Researcher: The target is a bacterial FAD-binding PCMH-type domain-containing protein, or possibly one domain of it: MKPAVFDYLAGDSLADAKAALSAGVKPMAGNQSLGPMLNLRLARPGRLVDIAMLPELRAVAETATGLRLGAAITHAEIEDGEAPDPTGGWLREAAAGIAYRAVRNRGTLGGSLAHADPAADWAIVMTGLNATAIIDGPAGRREIAMADFITGPFATALGEGDLLVAIEVPKPGPDARWGYWKFCRQIGEFAKASATVLVDPAKHVNRCVLGALGRQPLVLAESQAVIEGRLSPRDAVAQALPGWPPEALALHATALERALAQANGE

The starting binder is a nanobody: QVKLEESGGGLVQAGGSLRLSCAASGSISSNFLIGWFRQAPGKEREFVADISLFDGSTYYADSVKGRFTIYRDNYKNTVYLQMNSLKPEDTAVYYCNAANILSGRQYWGQGTQVTVSS

In silico complex, binder last:
């Protein structure tokens, strides 16, 4: 088992973990990426709670509209298919593109989203899929659309005492199509530009999202026009990012073009 | 803003040993993995080993397991790669890498040459 520096409290349930956190016990995570999932302002020395072992944070559950993935599920578990992928492969492909394998073995879905780095993969992917963040806090449990969960660079809707517990991913319809493109110049560079495209005819969804903007991912108001070919990706990006340098506009437009091509099977 | 300085590369005969050092500075935190990649001429950069600054856990490429040991100096932000039973196939430029576990953001050193003669 993992070594402990302080008195170690094994949490059997989310309720036990919340009670310990309310009493000032610090959270710990065996997988190291769970700390940002908590918004704590107080610390008490010598007490820890291991939230990585909580069954609810590692659970996978079917829902009426898709699949609820526990926030402590690792990138590698998604990549390897140990966590089911309701999209039939889109999550696995996104996970495989995160950094390198040893990072993926340790990093979690919830930790990445709660950290809210503007260029990180899960932020744009889960916004593009219109996923839902499941938050449990002092006022109870609530659900927030991913586009409202990430509120700025390194900022989320998590308040004091809140815990991001799960992400719900909608199951795509039978003819849904998806594209995700990101530009990294070299191995280890952060994404310079990224885009997602989701087309789900059965649900009447046409959704384009831009990422790596130094802010939360941007859902394009003109997504349907772009997908239907009535507005070029170049013009859509220029309208969405007024005043940006031409080179940055061109790179984001190319990311959107590539994501659109992927969604169209090209 | 993480800066990485490697040292300890050099020439060694097959079966010999070297120890690489990577000193990390700047905005380093417990959320980082520090480790090494290597790149032989004409080949892609490949993972060698890393260590977590949070809990000290390690991860090794299969090609180096049992021969290489990564460890940290808890007193300094310095990570060491002890390379034993070196083979000519280990000849490469070795790059220190720091990776933020939360975002996947990475930082690289300038590299140090390791040459294993047979």
């Amino acid at each position: 088992m993992k070594p402990a520096v302080f008195d170690y409290l094994a949490g059997d349930s989310l309720a036990d973990a919340k009670a310990a956190l309310s009493a000032g016990v610090k959270p710990m995570a065996g997988n190291q990426s769970l700390g940002p999932m908590l918004n704590l302002r107080l610390a008490r020395p010598g007490r820890l709670v291991d939230i990585a072992m909580l069954p609810e944070l590692r659970a996978v559950a079917e829902t009426a509209t898709g699949l609820r993935l526990g926030a402590a599920i690792t990138h590698a578990e998604i990549e390897d298919g140990e966590a089911p992928d309701p999209t039939g492969g889109w999550l696995r492909e996104a996970a495989a593109g995160i950094a390198y394998r040893a990072v993926r073995n340790r990093g979690t879905l919830g930790g990445s989203l709660a950290h809210a780095d503007p260029a990180a993969d899960w932020a744009i992917v889960m916004t593009g899929l219109n996923a839902t963040a499941i938050i449990d806090g002092p006022a109870g449990r609530r659900e927030i659309a991913m586009a409202d969960f990430i509120t700025g660079p390194f900022a989320t809707a998590l308040g004091e005492g809140d815990l991001l517990v799960a992400i719900e991913v909608p199951k795509p319809g039978p003819d849904a199509r998806w594209g995700y493109w990101k530009f990294c110049r070299q191995i280890g560079e952060f994404a310079k530009a990224s885009a997602t495209v989701l087309v789900d005819p059965a649900k009447h969804v046409n959704r384009c999202v831009l990422g790596a903007l130094g802010r939360q991912p941007l859902v394009l108001a003109e997504s349907q026009a772009v997908i239907e070919g009535r507005l070029s990706p170049r013009d859509a990006v220029a309208q969405a990012l007024p005043g940006w340098p031409p080179e940055a506009l061109a790179l984001h437009a190319t990311a959107l073009e590539r994501a659109l091509a992927q969604a169209n099977g090209e | 803003q993480v800066k990485l300085e490697e040292s300890g590369g050099g020439l060694v005969q097959a079966g010999g040993s070297l120890r690489l050092s990577c000193a990390a500075s700047g905005s380093i935190s417990s959320n980082f993995l520090i480790g090494w990649f290597r790149q032989a001429p004409g080949k892609e950069r490949e993972f060698v080993a890393d260590i977590s600054l949070f809990d000290g856990s390690t991860y090794y490429a299969d090609s180096v397991k049992g021969r290489f040991t990564i460890y940290r100096d808890n007193y300094k932000n310095t990570v060491y790669l002890q390379m034993n039973s070196l083979k000519p196939e280990d000849t490469a430029v070795y790059y220190c890498n720091a990776a933020n576990i939360l975002s996947g953001r990475q930082y690289w050193g300038q590299g140090t040459q390791v040459t294993v003669s047979s």

Where do they meet?

Modeller: All structures and outcomes here are computed predictions, and none comes from an assay. Numbering runs sequentially along each chain, without an antibody scheme. The target's Tyr100, in a loop, is surrounded by binder Phe37, Phe47, Ala99 and Gln106. Binder Asp50 hydrogen-bonds to it and forms a salt bridge with the target's Arg106, on a nearby helix. The binder's CDR3 loop reaches target Ser112, His115, Asp117 and Phe190.

Researcher: Calling the best design so far the parent, what does Phe54Ala in CDR2 do?

Modeller: It performs on a par with the parent in silico. The ring rests against target Gln32, whereas alanine finds no lasting partner. That contact seems dispensable, and the parent stays.

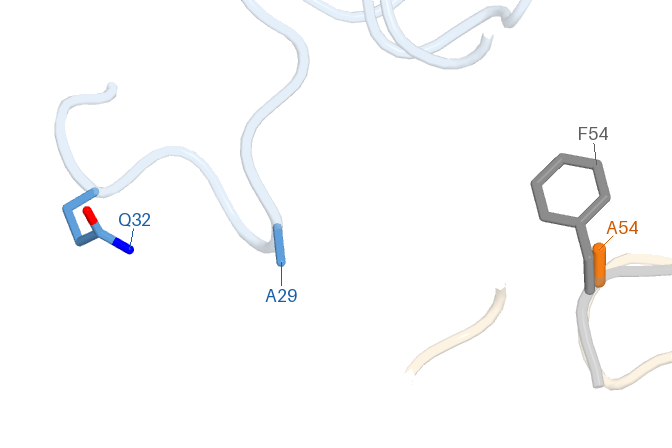
Phe54Ala near target Ala29 and Gln32, with the old side chain gray, the new one orange and target residues blue. Dashes in these pictures mark polar contacts in a single prediction; the text goes by what most predictions agree on, which may be fewer bonds.

Researcher: What about Ser30Asp in CDR1 with Leu102Asn in CDR3?

Modeller: This variant outperforms the parent in silico, and both changes carry forward. Binder position 30 goes from no stable contact to grazing target Lys26 and Met28. Leu102 lies against target Ser33, Pro36, Gly111 and His115; asparagine keeps only His115 of these, along with the backbone hydrogen bond to Ser112. An amide may suit these partly polar surroundings, or the aspartate may benefit from the nearby lysine, but neither change is tested alone.

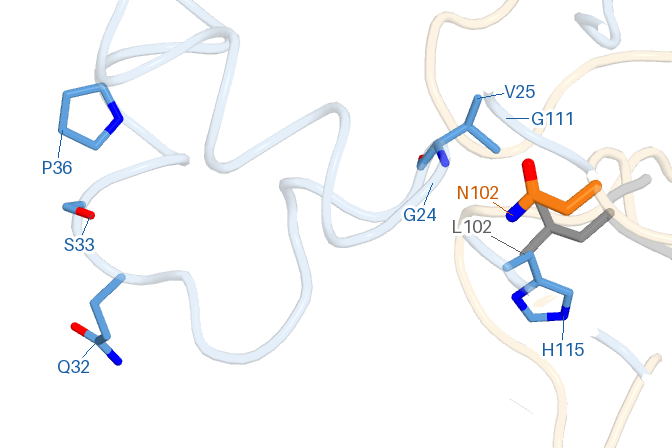
Leu102Asn with target Ser33, Pro36, Gly111 and His115.

Researcher: And Gly104Leu, in CDR3?

Modeller: It underperforms in silico and is dropped. Glycine only skims target Ala99 and Val103, while leucine presses against Ile98. Despite that hydrophobic contact, the loop may need the room or backbone freedom that glycine provides.

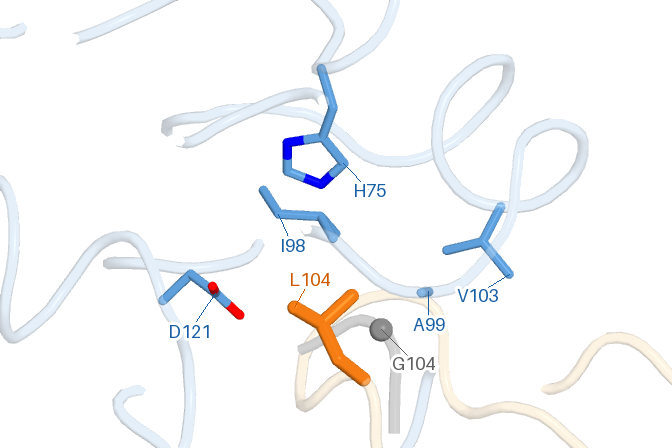
Gly104Leu with target Ile98, Ala99 and Val103.

Researcher: How does Asn31Leu in CDR1 fare?

Modeller: The parent outperforms it in silico. The binder's asparagine has no consistent contact, and leucine just brushes target His115. The contacts don't explain the decline.

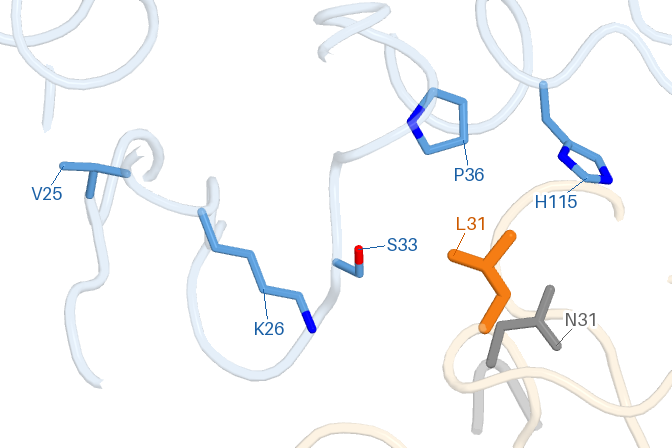
Asn31Leu with target Ser33, Pro36 and His115.

Researcher: Suppose Asp30Leu in CDR1 comes with Ser103Asn in CDR3.

Modeller: The pair underperforms by a wide margin in silico and is discarded. Leu30 settles on target Phe6 and Leu40, away from the aspartate's neighbours Lys26 and Met28. Binder Ser103 touches Asp117; asparagine hydrogen-bonds to it and also meets His115 and Phe190. The whole binder shifts, making fresh contacts with target Tyr8 and Asn31. These may come at the price of a poorer overall fit, though either change could be responsible.

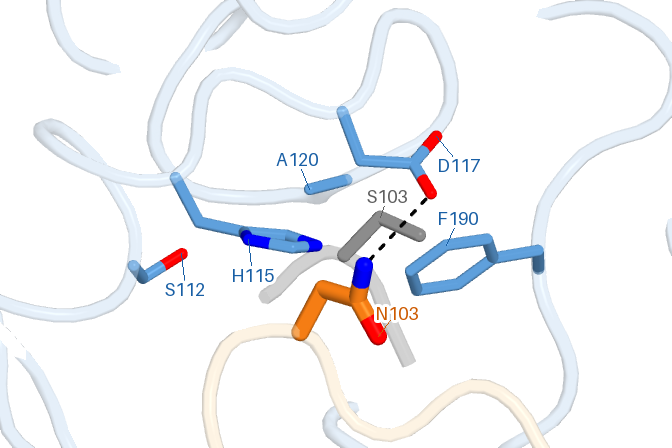
Ser103Asn with target His115, Asp117 and Phe190.

Researcher: What happens with Ser29Ile in CDR1?

Modeller: In silico it ties with the parent, which is retained. Neither side chain holds a contact with the target, so the added hydrophobic surface apparently has nothing to bury against.

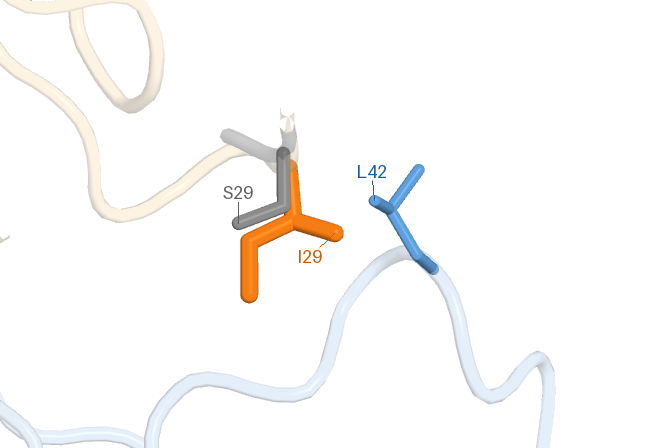
Ser29Ile near target Leu42, with the old binder laid onto the new pose.

Researcher: And Asn102Thr with Tyr107His, both in CDR3?

Modeller: Together they underperform in silico, so neither is kept. Threonine stays against target His115 and adds Gly111, but lacks the backbone hydrogen bond that Asn102 makes to Ser112. Binder position 107 is out of contact with either ring. Elsewhere, binder Ser57 loses its backbone hydrogen bond to Arg106, and binder Phe54 and Ser103 leave Met28 and Asp117. The lost bonds may explain the result, without showing which change is to blame.

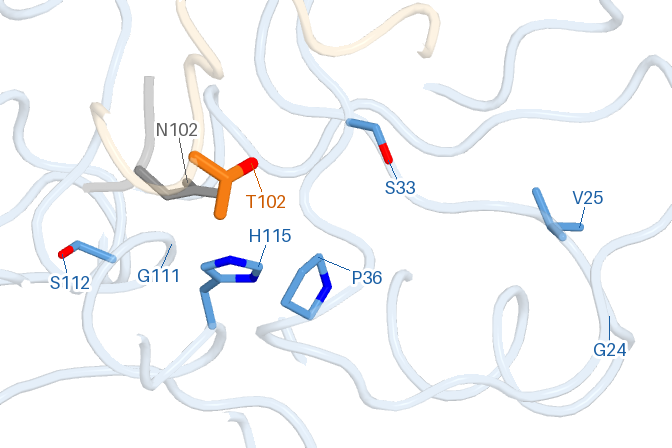
Asn102Thr with target Gly111, Ser112 and His115.

Researcher: What of Ile101Val with Tyr107Phe, also in CDR3?

Modeller: This variant matches the parent in silico and isn't adopted. Isoleucine leans on target Arg106, while the shorter valine only grazes it and neighbours such as Gln32 and Val103. Position 107 remains unengaged. Binder Ser52 gains a hydrogen bond to Gln32, which might offset the looser fit.

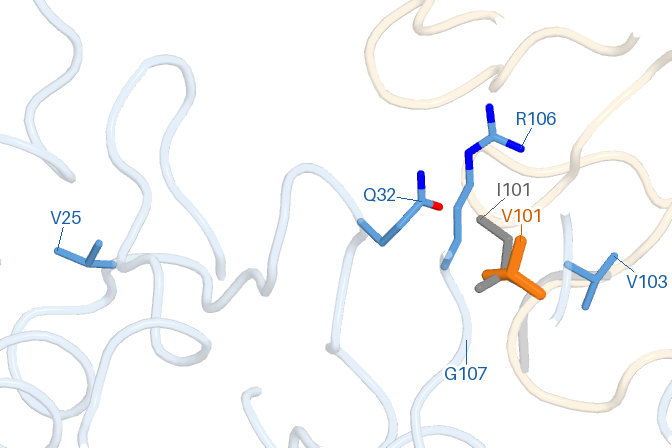
Ile101Val with target Gln32, Val103, Arg106 and Gly107.

Researcher: How about Leu33Ala in CDR1?

Modeller: It outperforms the parent in silico and takes its place. Leucine sits against target Val103 and Arg106, whereas alanine makes only glancing contact with Tyr100 and Arg106. Meanwhile binder Asp50 closes against Tyr100, and Ser52 against Arg106. Removing bulk plausibly lets CDR2 seat more snugly on these two target residues.

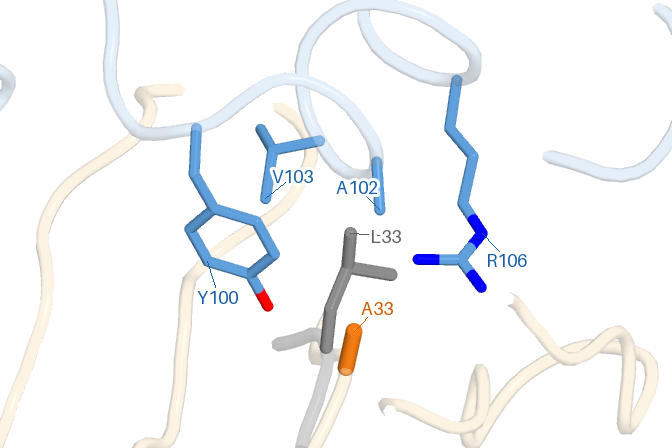
Leu33Ala with target Tyr100, Val103 and Arg106.

Researcher: What comes of Ser52Gln in CDR2 with Gln106Trp in CDR3?

Modeller: The variant underperforms heavily in silico, and the parent stands. Binder position 52 trades its contact with target Arg106 for hydrogen bonds to Gln32 and the backbone of Asn31. Trp106 keeps the glutamine's contacts with target Ala99 and Tyr100 and lies against Gly188 and Glu189, but loses the hydrogen bond to Gly188's backbone. Binder Ser57 also loses both hydrogen bonds to Arg106, and Tyr59 parts from target Asn105. Either larger side chain could be disturbing the hold on that helix.

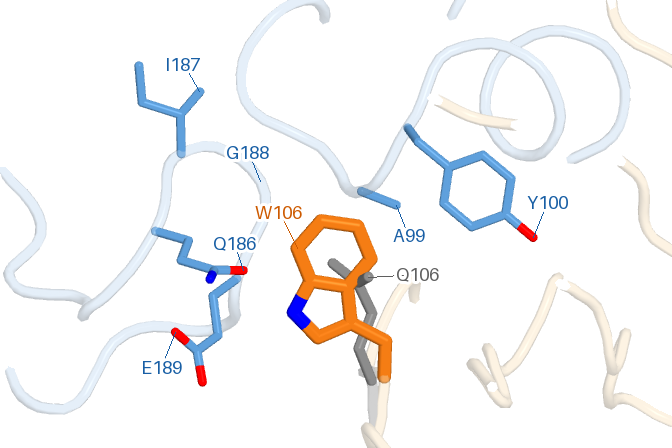
Gln106Trp with target Ala99, Tyr100, Gly188 and Glu189.

Researcher: And Asp50Glu with Asp55Gly, both in CDR2?

Modeller: In silico the parent far outperforms this pair, which is set aside. Glutamate preserves the hydrogen bond to target Tyr100 and the salt bridge with Arg106, and also reaches Ala102. Glycine gives up Asp55's contact with target Asn31. Binder Ser52 now hydrogen-bonds to Arg106 instead of resting on it, but Ser57 loses both its bonds there. Keeping the charge pair is apparently not enough. The longer acid or the more flexible glycine may upset the geometry around it.

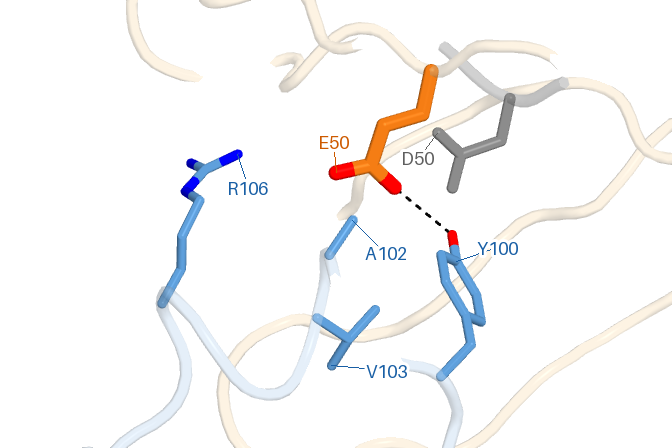
Asp50Glu with target Tyr100, Ala102 and Arg106.

Researcher: What does Ser29Asn in CDR1 do?

Modeller: It makes no real difference in silico, so serine stays. Like serine and isoleucine, asparagine finds no regular partner, which suggests this position lies outside the working interface.

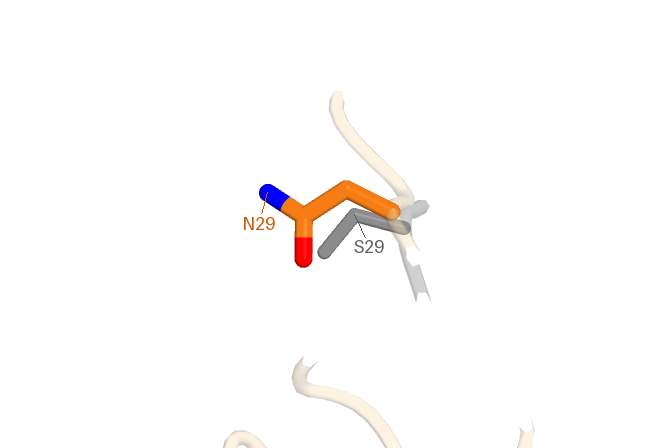
Ser29Asn, with no target residue close enough to be drawn.

Researcher: And Phe54Asn in CDR2?

Modeller: It comes out level in silico, leaving the parent in place. The ring here rests on target Ser33, while asparagine lightly touches Asn31 and Gln32. As with alanine, losing the aromatic group seems to cost little.

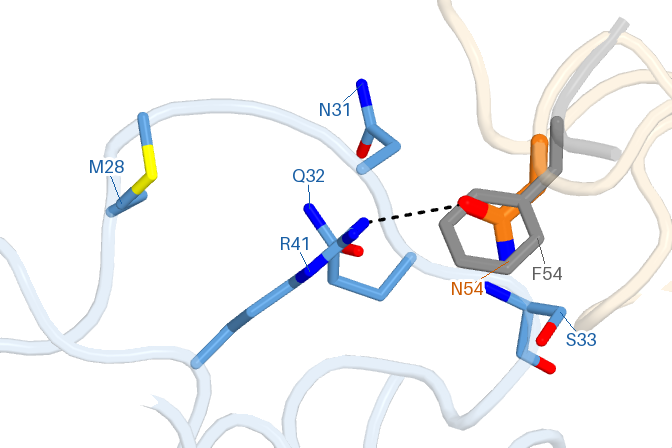
Phe54Asn with target Asn31, Gln32 and Ser33.

Researcher: How does Asn100Thr in CDR3 fare?

Modeller: This change outperforms the parent in silico and is carried forward. Asparagine skims target Val103 and His115, and threonine only Val103, so the larger differences lie elsewhere. Binder Asn102 gives up its backbone bond to Ser112 and its contact with His115. It now hydrogen-bonds through its backbone to His75, and also to the backbone of Thr108. Binder Ser103 gains a hydrogen bond to Ser112, while Asp50 sits less closely on target Tyr100. Threonine, which branches next to the backbone, may favor a loop shape that places these polar groups better.

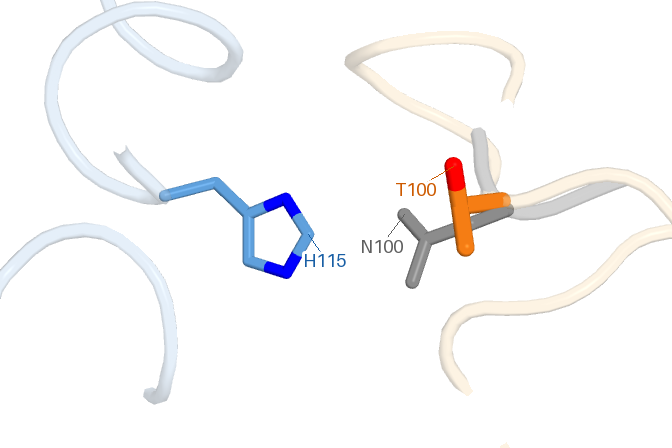
Asn100Thr near target His115.

Researcher: What about Gly104Thr in CDR3?

Modeller: It underperforms sharply in silico and is not kept. Glycine lies lightly beside target Ala99, Val103, Gly188 and Phe190; threonine presses on Phe190. The hydrogen bonds from binder Asn102 to His75 and Ser103 to Ser112 disappear, as does binder Ala99's contact with target Tyr100. Since leucine also does poorly here, the loop probably has trouble accommodating a side chain at this point.

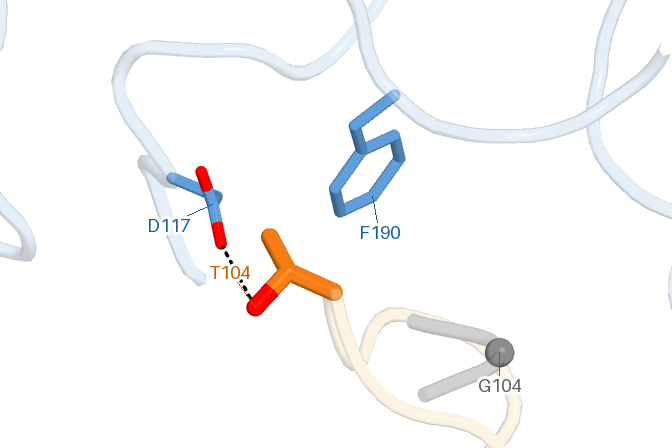
Gly104Thr near target Asp117 and Phe190, with the old binder laid onto the new pose.

Researcher: And Ala33Tyr in CDR1?

Modeller: The variant underperforms in silico, so alanine remains. Where alanine grazes target Tyr100 and Arg106, tyrosine lies against Val103 and Arg106, as leucine does. Binder Tyr59 gains a hydrogen bond to Asn105, but Ser52 leaves Arg106, Ser57 loses its backbone bond to it, and Phe54 parts from target Asn31. Bulk here again seems to hold CDR2 off the target.

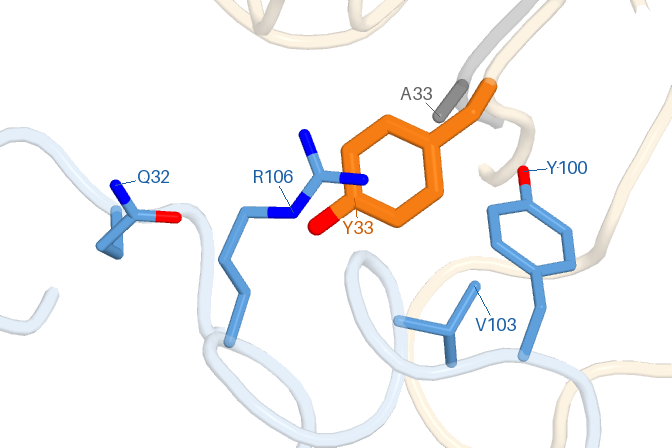
Ala33Tyr with target Tyr100, Val103 and Arg106.

Researcher: Which design is best overall?

Modeller: The one carrying Ser30Asp, Leu33Ala, Asn100Thr and Leu102Asn. It far outperforms the starting nanobody in silico, and its interface is predicted with confidence: QVKLEESGGGLVQAGGSLRLSCAASGSISDNFAIGWFRQAPGKEREFVADISLFDGSTYYADSVKGRFTIYRDNYKNTVYLQMNSLKPEDTAVYYCNAATINSGRQYWGQGTQVTVSS

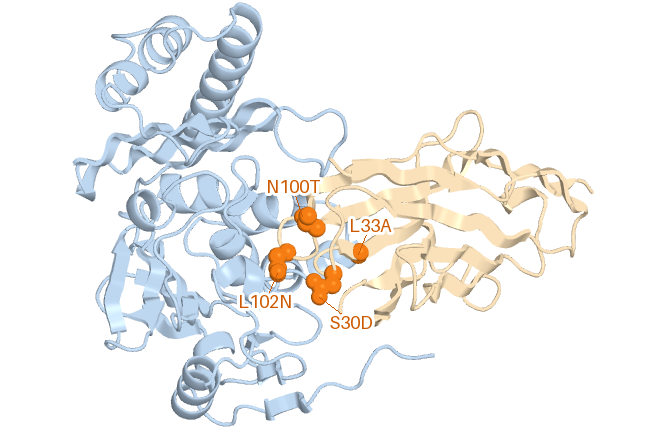
The final complex, with the target pale blue, the binder pale orange and side chains that differ from the start as orange spheres.

Researcher: So what does this target want from a binder?

Modeller: The predictions favor a close fit around target Tyr100 and Arg106. Binder Phe37 and Phe47 give the tyrosine aromatic neighbours, although neither is varied here, and Ala99 and Gln106 flank it. A short acid at binder position 50 links both target residues, while Ser52, Ser57, Tyr59 and Ile101 surround the arginine. Several poorer variants lose Ser57's hydrogen bonding to it.

In CDR3, the favored arrangement has threonine at 100, glycine at 104 and small polar residues between them. Asn102 bonds to target Ser33, His75 and Thr108, and Ser103 to Ser112. Binder Arg105 supplies a positive charge for Asp117, and Trp108 hydrogen-bonds to Glu189. Binder positions 29 and 54 tolerate the replacements tried.

The predictions argue against bulk at binder positions 33 and 104 and against leucine at 31. They also warn, on evidence from paired changes only, against longer side chains at 50, 52, 103 and 106. Extra contact at one position tends to be a poor trade when it displaces the hydrogen bonds around it.